# Designing a minibinder against the bacterial transcriptional regulator MraZ

Target sequence: MFIGEYQHNLDAKKRLAIPAKFRKELGKDAILTRGLDNCLFVFPSEQWKDLATKLGQNPGRSYTRLLLSGASEVDFDSLGRILVPDNLKDYAGLKKETVIIGVLNRLEIWDAKKWNNYKLNLEKDSDKVAEKLEELGII

Starting binder: DFIEDVAEKILDFFKKVYKKVKGKKDKDKKEDKRLKKDGKSIMKLIKKMDDSDLFILEVIITRRLKSINEKTAEIFTEAFRMMIAAKKQ

Co-folded model of the target and the binder:
Amino acid sequence: MFIGEYQHNLDAKKRLAIPAKFRKELGKDAILTRGLDNCLFVFPSEQWKDLATKLGQNPGRSYTRLLLSGASEVDFDSLGRILVPDNLKDYAGLKKETVIIGVLNRLEIWDAKKWNNYKLNLEKDSDKVAEKLEELGII
Amino acid sequence: DFIEDVAEKILDFFKKVYKKVKGKKDKDKKEDKRLKKDGKSIMKLIKKMDDSDLFILEVIITRRLKSINEKTAEIFTEAFRMMIAAKKQ
Repeated sequence: MFIGEYQHNLDAKKRLAIPAKFRKELGKDAILTRGLDNCLFVFPSEQWKDLATKLGQNPGRSYTRLLLSGASEVDFDSLGRILVPDNLKDYAGLKKETVIIGVLNRLEIWDAKKWNNYKLNLEKDSDKVAEKLEELGII
Repeated sequence: DFIEDVAEKILDFFKKVYKKVKGKKDKDKKEDKRLKKDGKSIMKLIKKMDDSDLFILEVIITRRLKSINEKTAEIFTEAFRMMIAAKKQ
């Protein structure tokens, strides 16, 4: 289970340190691909195999092609860093400052400015929706 | 298609929840009881789905909501993630 938010910098060679806590959960390697909100998703390789199989059952869907064509296997170097391919860096608009978040079954990598704007825009209406779901006994 | 059917149920549910959150007079017990029933039905369906199915469901919901309104998509994608967290086994 991936939980937490960590700020790290992308270096000049497009390497990004992944928190040790998350590396432990990912295992020896991982799959880096495009996310839904112009961010990046990181999956454990075994979970990606299951997902890729199911995505392949609907090959005509645009999201299938987006996720599969962007997928890249990444390894951790001795400093716990991954290399972010140019196409994924550009897709996510990653600059120097990034935020890595745990979202239960995956990691997400965001440009730090974009993530902060996303959080600011969520706060009030998202709280009201959460309160309603709690009132209804759903969460 | 099962995942698509679940996505439509969730989107209809989110529409109703959003109306209740944005409405200033929100004291209709019958409407809340129906909404609670709908939400529980959705949670039962989510409980049957594995992590890959739930991710695909999230993708479908998020993309459909973004085609309507990006802020609504952000709000309800987060709501969906809360529902997944609440029912994860």

Nothing here is measured in a lab: every structure and outcome is a computer prediction.

## Round 1

Q: The starting binder is the first working design. How does it fare with tryptophan in place of Lys36, tyrosine in place of Asp53, leucine in place of Thr62 and phenylalanine in place of Glu78?

A: Predicted binding is about the same, so nothing is kept. On helix 4, Phe78 trades a hydrogen bond to target Tyr118 for packing against target Ser126 and Ala130. Uncharged Tyr53 loses the salt bridge to target Lys54, Trp36 only grazes target Leu136, and Leu62 still meets target Leu36. Gains and losses may cancel.

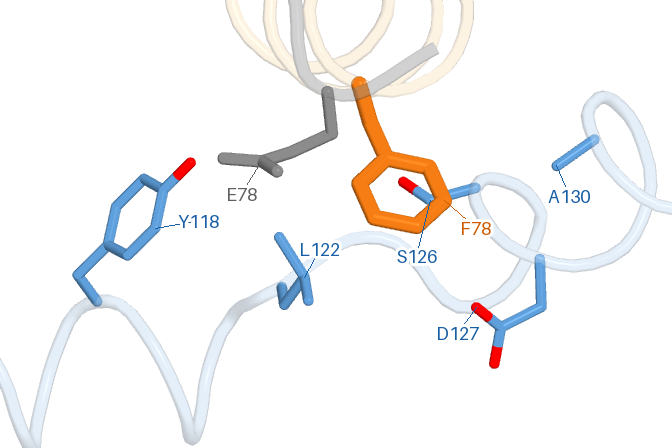
Phenylalanine in place of Glu78 near target Tyr118, Ser126 and Ala130, with the old side chain gray, the new one orange and target residues blue. These views use one predicted model apiece and draw its polar contacts as dashes; the text goes by what most predictions agree on, which may be fewer bonds.

## Round 2

Q: What about isoleucine in place of Lys36, phenylalanine in place of Ser52, asparagine in place of Lys66 and phenylalanine in place of Glu74?

A: The modelled interface deteriorates. On helix 3, Phe52 lacks the hydroxyl that bonded to target Leu51's backbone, and Asn66 reduces a salt bridge with target Asp37 to a hydrogen bond. These polar losses may outweigh Phe74's added packing on target Leu122.

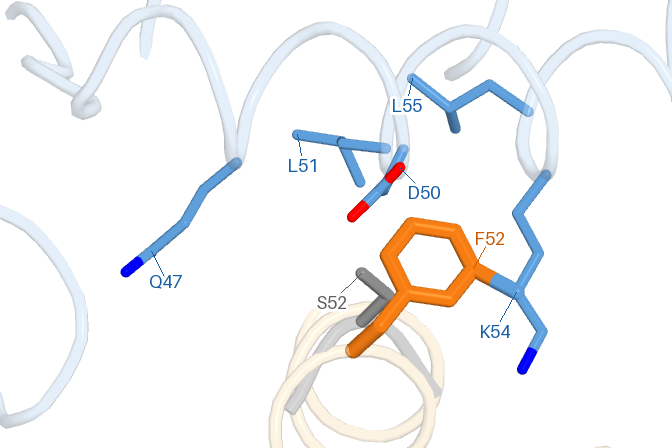
Phenylalanine in place of Ser52, near target Leu51 and Lys54.

## Round 3

Q: What follows from isoleucine in place of Phe13, aspartate in place of Val21, methionine in place of Arg63 and histidine in place of Lys88?

A: Predicted affinity is lower. Helix 1 loses hydrophobic packing: Ile13 barely reaches target Leu133, and charged Asp21 gives up target Val129 and Lys132. Hydrogen bonds from Arg63 to target Ser62 and from Lys88 to target Asn105 also vanish, so the cause is unclear.

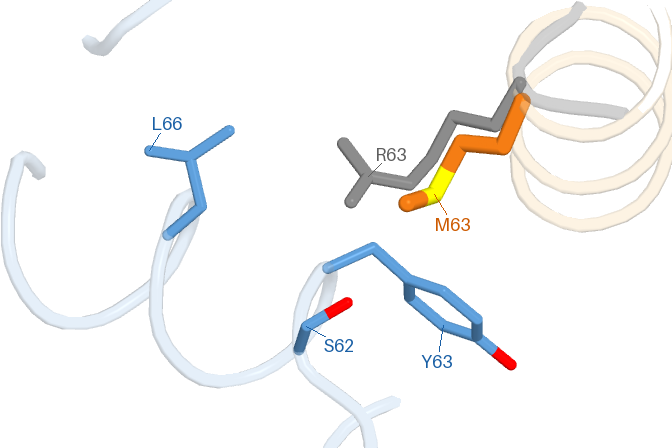
Methionine in place of Arg63, near target Ser62 and Tyr63.

## Round 4

Q: How does the binder respond to arginine in place of Lys36 and valine in place of Ile84?

A: It is predicted to bind better and becomes the working design. On helix 2, Arg36 keeps lysine's packing on target Leu136 and adds a hydrogen bond to that residue's backbone. Val84 still rests on target Leu104, while binder Tyr18 gains a hydrogen bond to target Asp125. The new bonds may help, but neither mutation is tested alone.

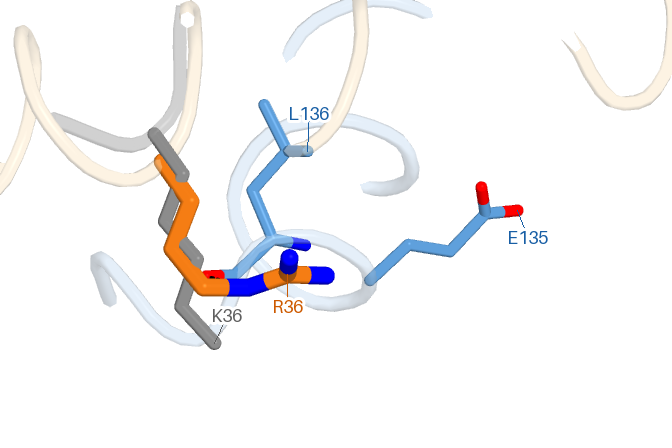
Arginine in place of Lys36, near target Glu135 and Leu136.

## Round 5

Q: What comes of valine in place of Lys22 and phenylalanine in place of Ile75?

A: The pair lowers predicted affinity. Target Asp125 loses both its salt bridge with binder Lys22 and its hydrogen bond with binder Tyr18, plausibly leaving its charge poorly satisfied. On helix 4, the bulkier Phe75 packs on target Ser126 instead of Val129.

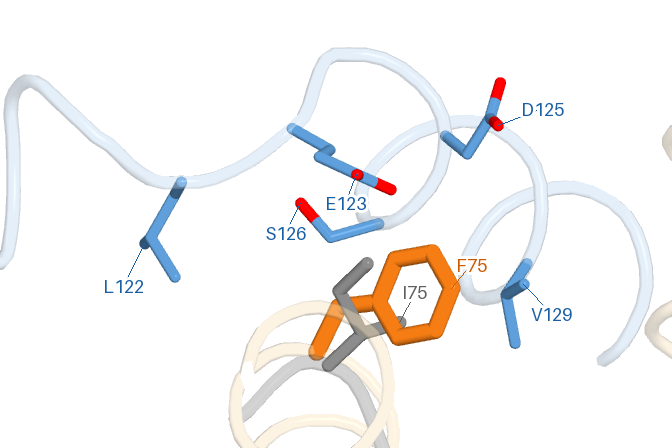
Phenylalanine in place of Ile75, near target Asp125, Ser126 and Val129.

## Round 6

Q: What is the effect of leucine in place of Phe13 and alanine in place of Val84?

A: The binder is predicted to bind worse. Leu13 keeps target Ile138 but loses Leu133, and Ala84 hardly reaches target Leu104. Both side chains shrink, probably leaving hydrophobic surface less well covered.

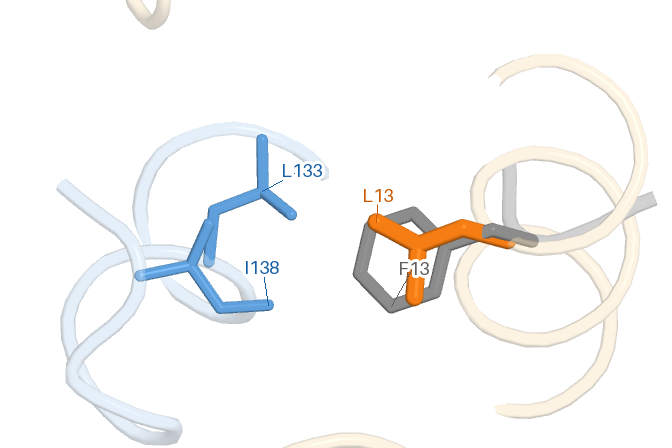
Leucine in place of Phe13, near target Leu133 and Ile138.

## Round 7

Q: What happens with glutamate in place of Asp50, leucine in place of Phe55, leucine in place of Met83 and tyrosine in place of Val84?

A: The modelled interface deteriorates. On helix 3, Leu55 loses the ring's contacts with target Phe41 and Leu67, and on helix 4, Leu83 only brushes target Ile138 and Ile139. Glu50 retains the salt bridge to target Lys54 and Tyr84 adds packing on target Asn105, so lost hydrophobic contact is the likelier cause.

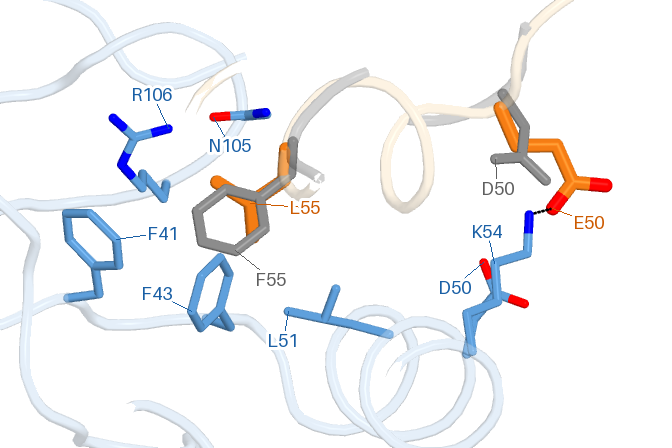
Leucine in place of Phe55 and glutamate in place of Asp50, near target Phe41, Phe43, Leu51 and Lys54.

## Round 8

Q: How about methionine in place of Arg36, glutamate in place of Arg63, methionine in place of Ile75 and isoleucine in place of Glu78?

A: Predicted affinity is essentially unchanged, and the working design stays. Both arginines' hydrogen bonds, to target Leu136 and Ser62, disappear, though packing remains. Flexible Met75 keeps target Asp125 and Val129 and adds Ser126, while Ile78 makes only glancing contact. Either those bonds matter little or the new packing compensates.

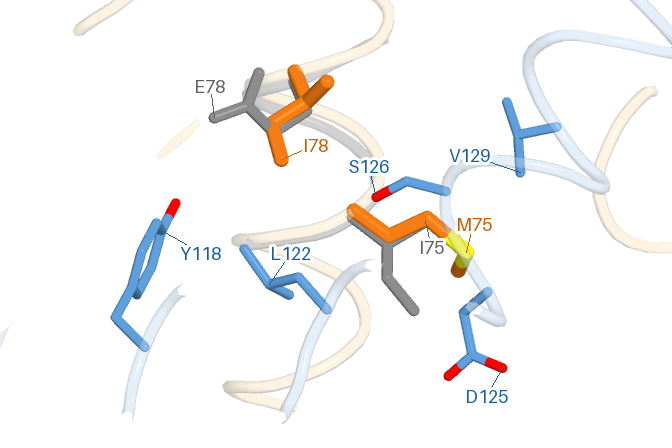
Methionine in place of Ile75 and isoleucine in place of Glu78, near target Tyr118, Ser126 and Val129.

## Round 9

Q: What results from asparagine in place of Asp51, asparagine in place of Asp53, leucine in place of Met82 and alanine in place of Lys87?

A: The modelled interface improves, making this the working design. The contacts do not explain why. Asn51 keeps its backbone hydrogen bond to target Asn105, Leu82 still packs on target Ala130 and Ile139, position 87 has no stable partner, and Asn53 even loses the salt bridge to target Lys54. Removing negative charge from the start of helix 3 might help.

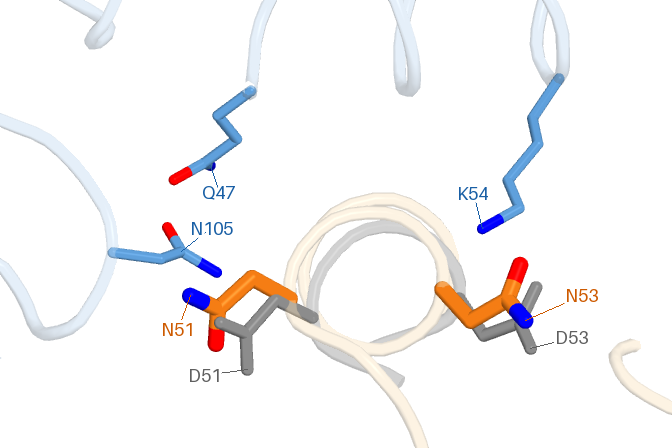
Asparagine in place of both Asp51 and Asp53, near target Lys54 and Asn105.

## Round 10

Q: What happens with leucine in place of Phe55 and valine in place of Ala79?

A: Predicted affinity is far lower. Leu55 keeps target Phe43 and Leu51 but loses Phe41, Leu67 and Arg106. As in round 7, leucine seems too small for this aromatic site. Val79 gains packing on target Val129, although its bulk could also contribute to the decline.

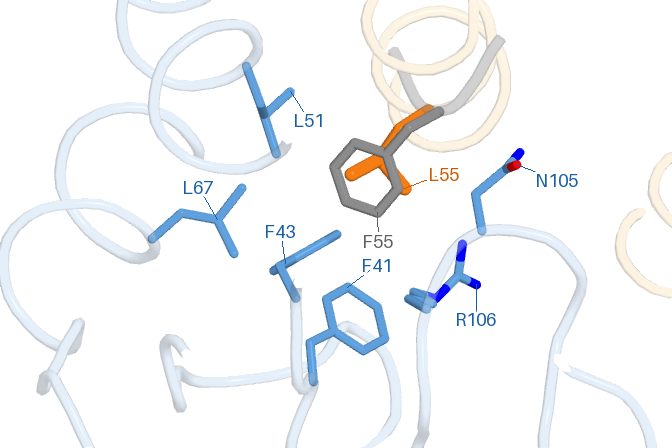
Leucine in place of Phe55, near target Phe41, Phe43, Leu51 and Leu67.

## Round 11

Q: What about phenylalanine in place of Lys20, methionine in place of Ile56, arginine in place of Lys71 and lysine in place of Met83?

A: The binder is predicted to bind far worse. It cannot be placed reliably, so the new contacts are unknown. Met83 had packed on target Leu133, Ile138 and Ile139, where a charge would probably be costly. Ile56's fit against target Leu51 and Leu55 may also suffer.

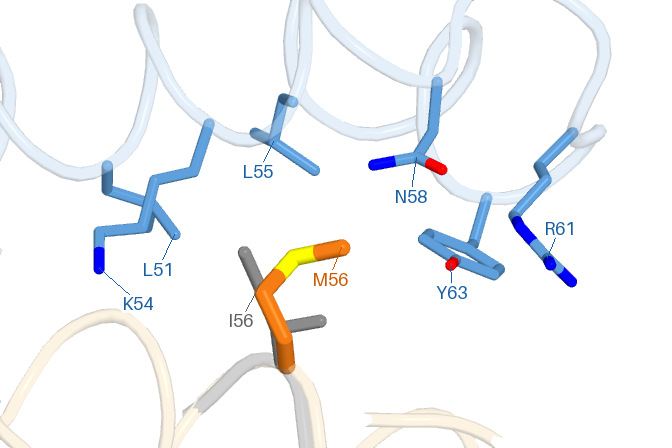
Methionine in place of Ile56, near target Leu51, Lys54 and Leu55.

## Round 12

Q: How does the design fare with tyrosine in place of Lys24 and threonine in place of Ile75?

A: Predicted binding weakens. Loop position 24 has no lasting target contact either way, and Thr75 retains target Asp125 and Val129. The contacts leave this unexplained, though a smaller, polar side chain may cover that valine less well.

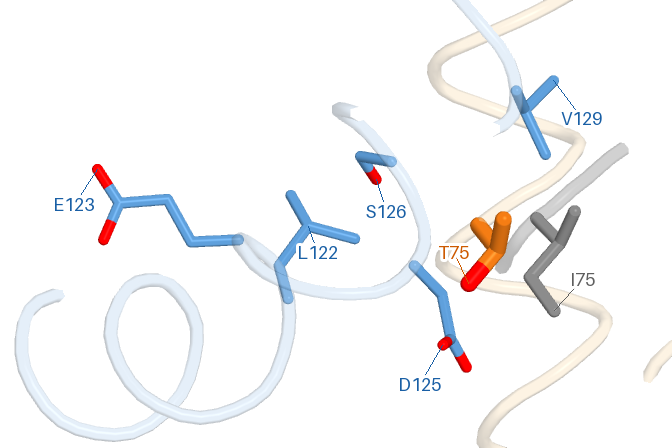
Threonine in place of Ile75, near target Asp125 and Val129.

## Round 13

Q: What follows from leucine in place of Tyr18 and glutamate in place of Arg63?

A: The modelled interface deteriorates. Leu18 cannot hydrogen-bond to target Asp125, and Glu63 loses target Ser62 and Tyr63. Since Glu63 is tolerated in round 8, suspicion leans toward the missing tyrosine, though there the glutamate still packs on target Tyr63.

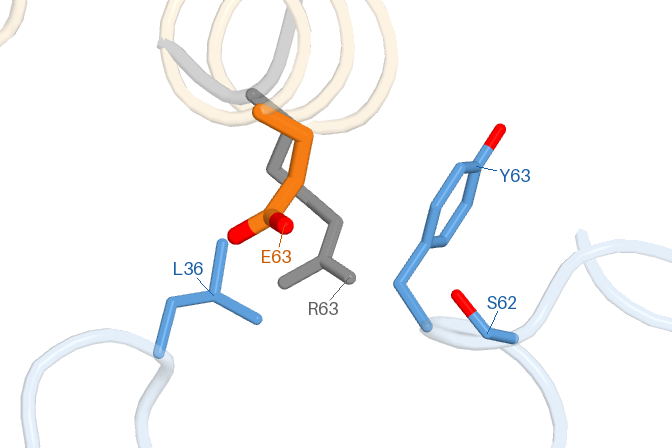
Glutamate in place of Arg63, near target Leu36, Ser62 and Tyr63.

## Round 14

Q: What comes of glutamate in place of Ser52, glutamine in place of Leu54, leucine in place of Glu58 and arginine in place of Lys71?

A: Predicted affinity falls sharply. Glu52 loses serine's hydrogen bonds to target Asp50 and Leu51 and sets a negative charge beside that aspartate. Leu58 forfeits the salt bridge to target Arg106. Both plausibly hurt, while positions 54 and 71 have no consistent target contact.

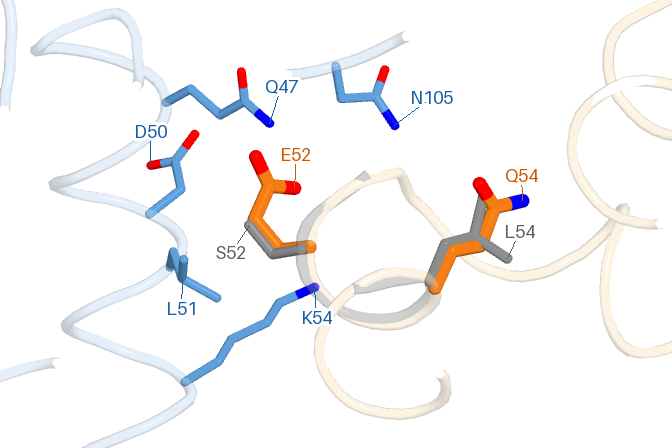
Glutamate in place of Ser52 and glutamine in place of Leu54, with target Asp50, Leu51 and Lys54.

## Round 15

Q: What is the effect of methionine in place of Val17 and methionine in place of Glu78?

A: The binder is predicted to bind worse. Met17 adds packing on target Leu133 and Met78 on target Ser126, so the contacts offer no explanation. Touching more of the target does not guarantee a better prediction.

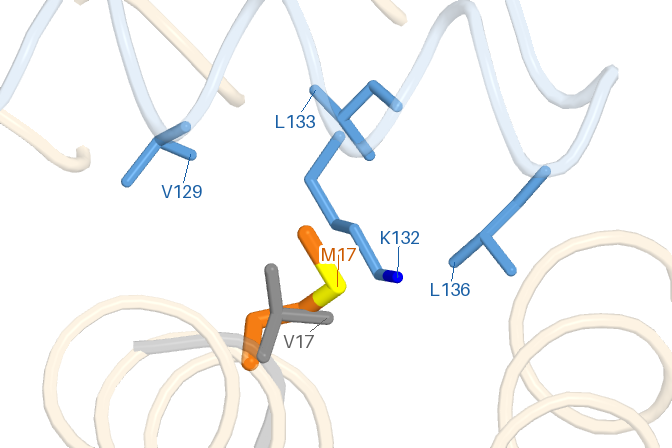
Methionine in place of Val17, near target Lys132 and Leu133.

## Round 16

Q: How about phenylalanine in place of Met43 and serine in place of Asp50?

A: Predicted affinity drops. In the loop before helix 3, Ser50 loses the salt bridge to target Lys54, though it also removes a like charge near target Asp50. Phe43 still meets target Ile138, but binder Leu82 loses target Ile139. Either loss could matter.

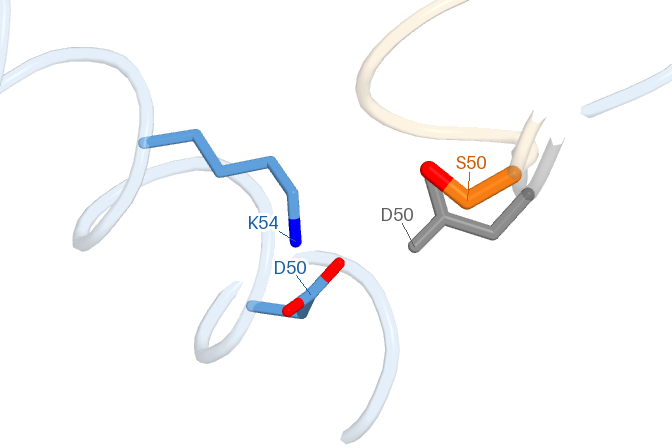
Serine in place of Asp50, near target Asp50 and Lys54.

## Round 17

Q: What results from isoleucine in place of Leu45, aspartate in place of Asn51, alanine in place of Ser52 and aspartate in place of Glu74?

A: The modelled interface deteriorates. Ala52 keeps its packing but loses serine's hydrogen bonds, suggesting that the hydroxyl matters as well as small size. Asp74 also brings a like charge near target Asp37. Asp51 still bonds to target Asn105, and Ile45 stays out of the interface.

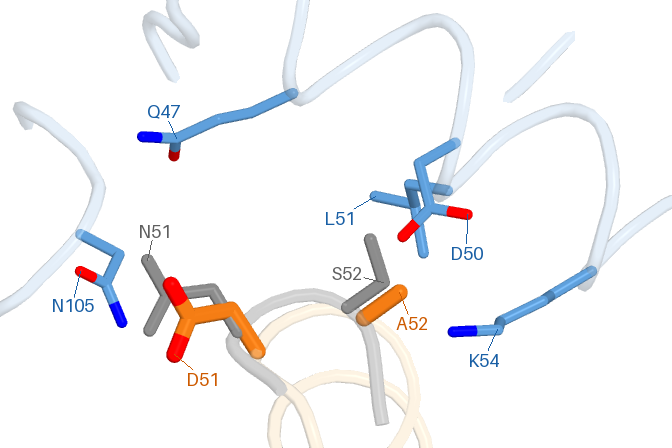
Alanine in place of Ser52 and aspartate in place of Asn51, near target Asp50, Leu51 and Asn105.

## Round 18

Q: What happens with tyrosine in place of Phe55 and isoleucine in place of Arg81?

A: Predicted binding holds level, and neither mutation is kept. Tyr55 loses target Leu67 and Arg106 but, unlike leucine, retains Phe41, suggesting that an aromatic ring suits the site. Ile81 preserves packing on target Val103 and Leu104 without a like charge near target Arg106, which may offset some loss.

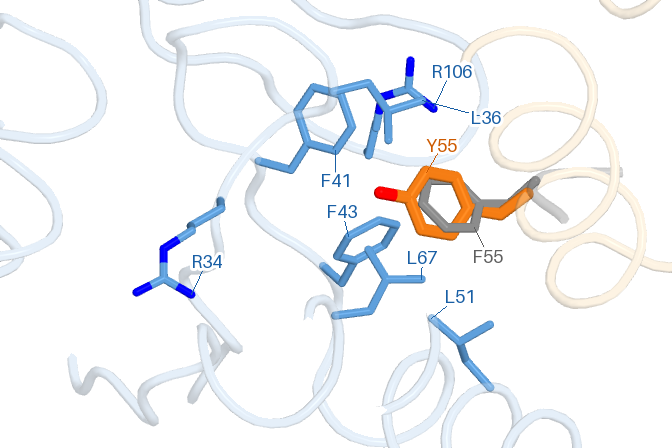
Tyrosine in place of Phe55, near target Phe41, Phe43 and Leu51.

## Round 19

Q: How does the binder respond to alanine in place of Lys22, isoleucine in place of Leu35, leucine in place of Val59 and valine in place of Ile75?

A: It is predicted to bind worse. Ala22 loses the salt bridge to target Asp125, and binder Arg36 loses its hydrogen bond to target Leu136. The three hydrophobic replacements keep their partners, so the missing salt bridge is a plausible cause, as in round 5.

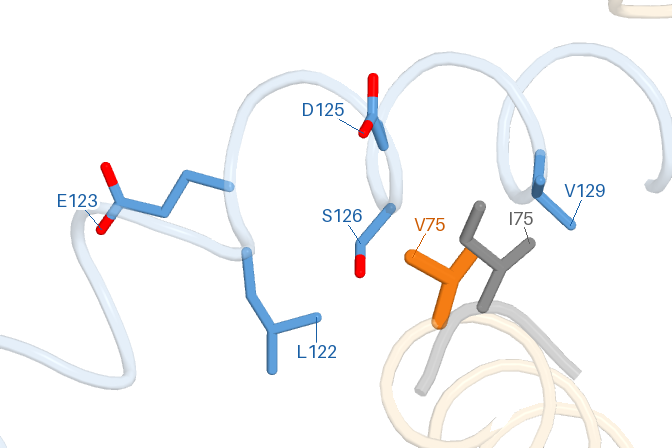
Valine in place of Ile75, near target Asp125 and Val129.

## The best design

The round 9 design is the best overall and is predicted to bind far better than the start, with a confidently modelled interface. It carries Arg36 and Val84 from round 4, plus Asn51, Asn53, Leu82 and Ala87.

Final binder: DFIEDVAEKILDFFKKVYKKVKGKKDKDKKEDKRLRKDGKSIMKLIKKMDNSNLFILEVIITRRLKSINEKTAEIFTEAFRLMVAAAKQ

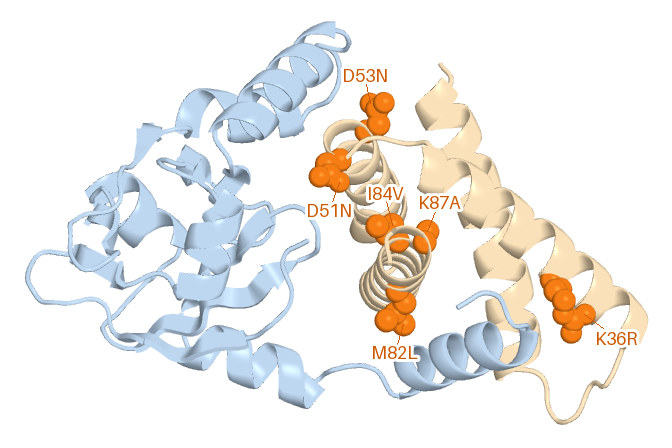
The final complex, with the target pale blue, the binder pale orange and side chains that differ from the start as orange spheres.

## What MraZ wants from a binder

Every round combines mutations, so these preferences are inferences. The predictions favor an aromatic ring at binder position 55, against target Phe41, Phe43 and Leu51, with Ile56 alongside. They also favor hydrophobic cover of the target's C-terminal region: binder Phe13 and Met83 on target Leu133 and Ile138, and binder Val21 and isoleucine or methionine at 75 on target Val129.

Among polar contacts, the predictions favor binder Ser52 bonding to target Asp50 and Leu51, binder Tyr18 and Lys22 engaging target Asp125, and binder Glu58 pairing with target Arg106. Arginine at 36 and asparagines at 51 and 53 belong to improving combinations, but their individual value is unresolved.

The predictions disfavor smaller aliphatic side chains at binder positions 13 and 55, charges at 21 and 83, losing the hydroxyl at 52, and new negative charge beside target Asp37 or Asp50.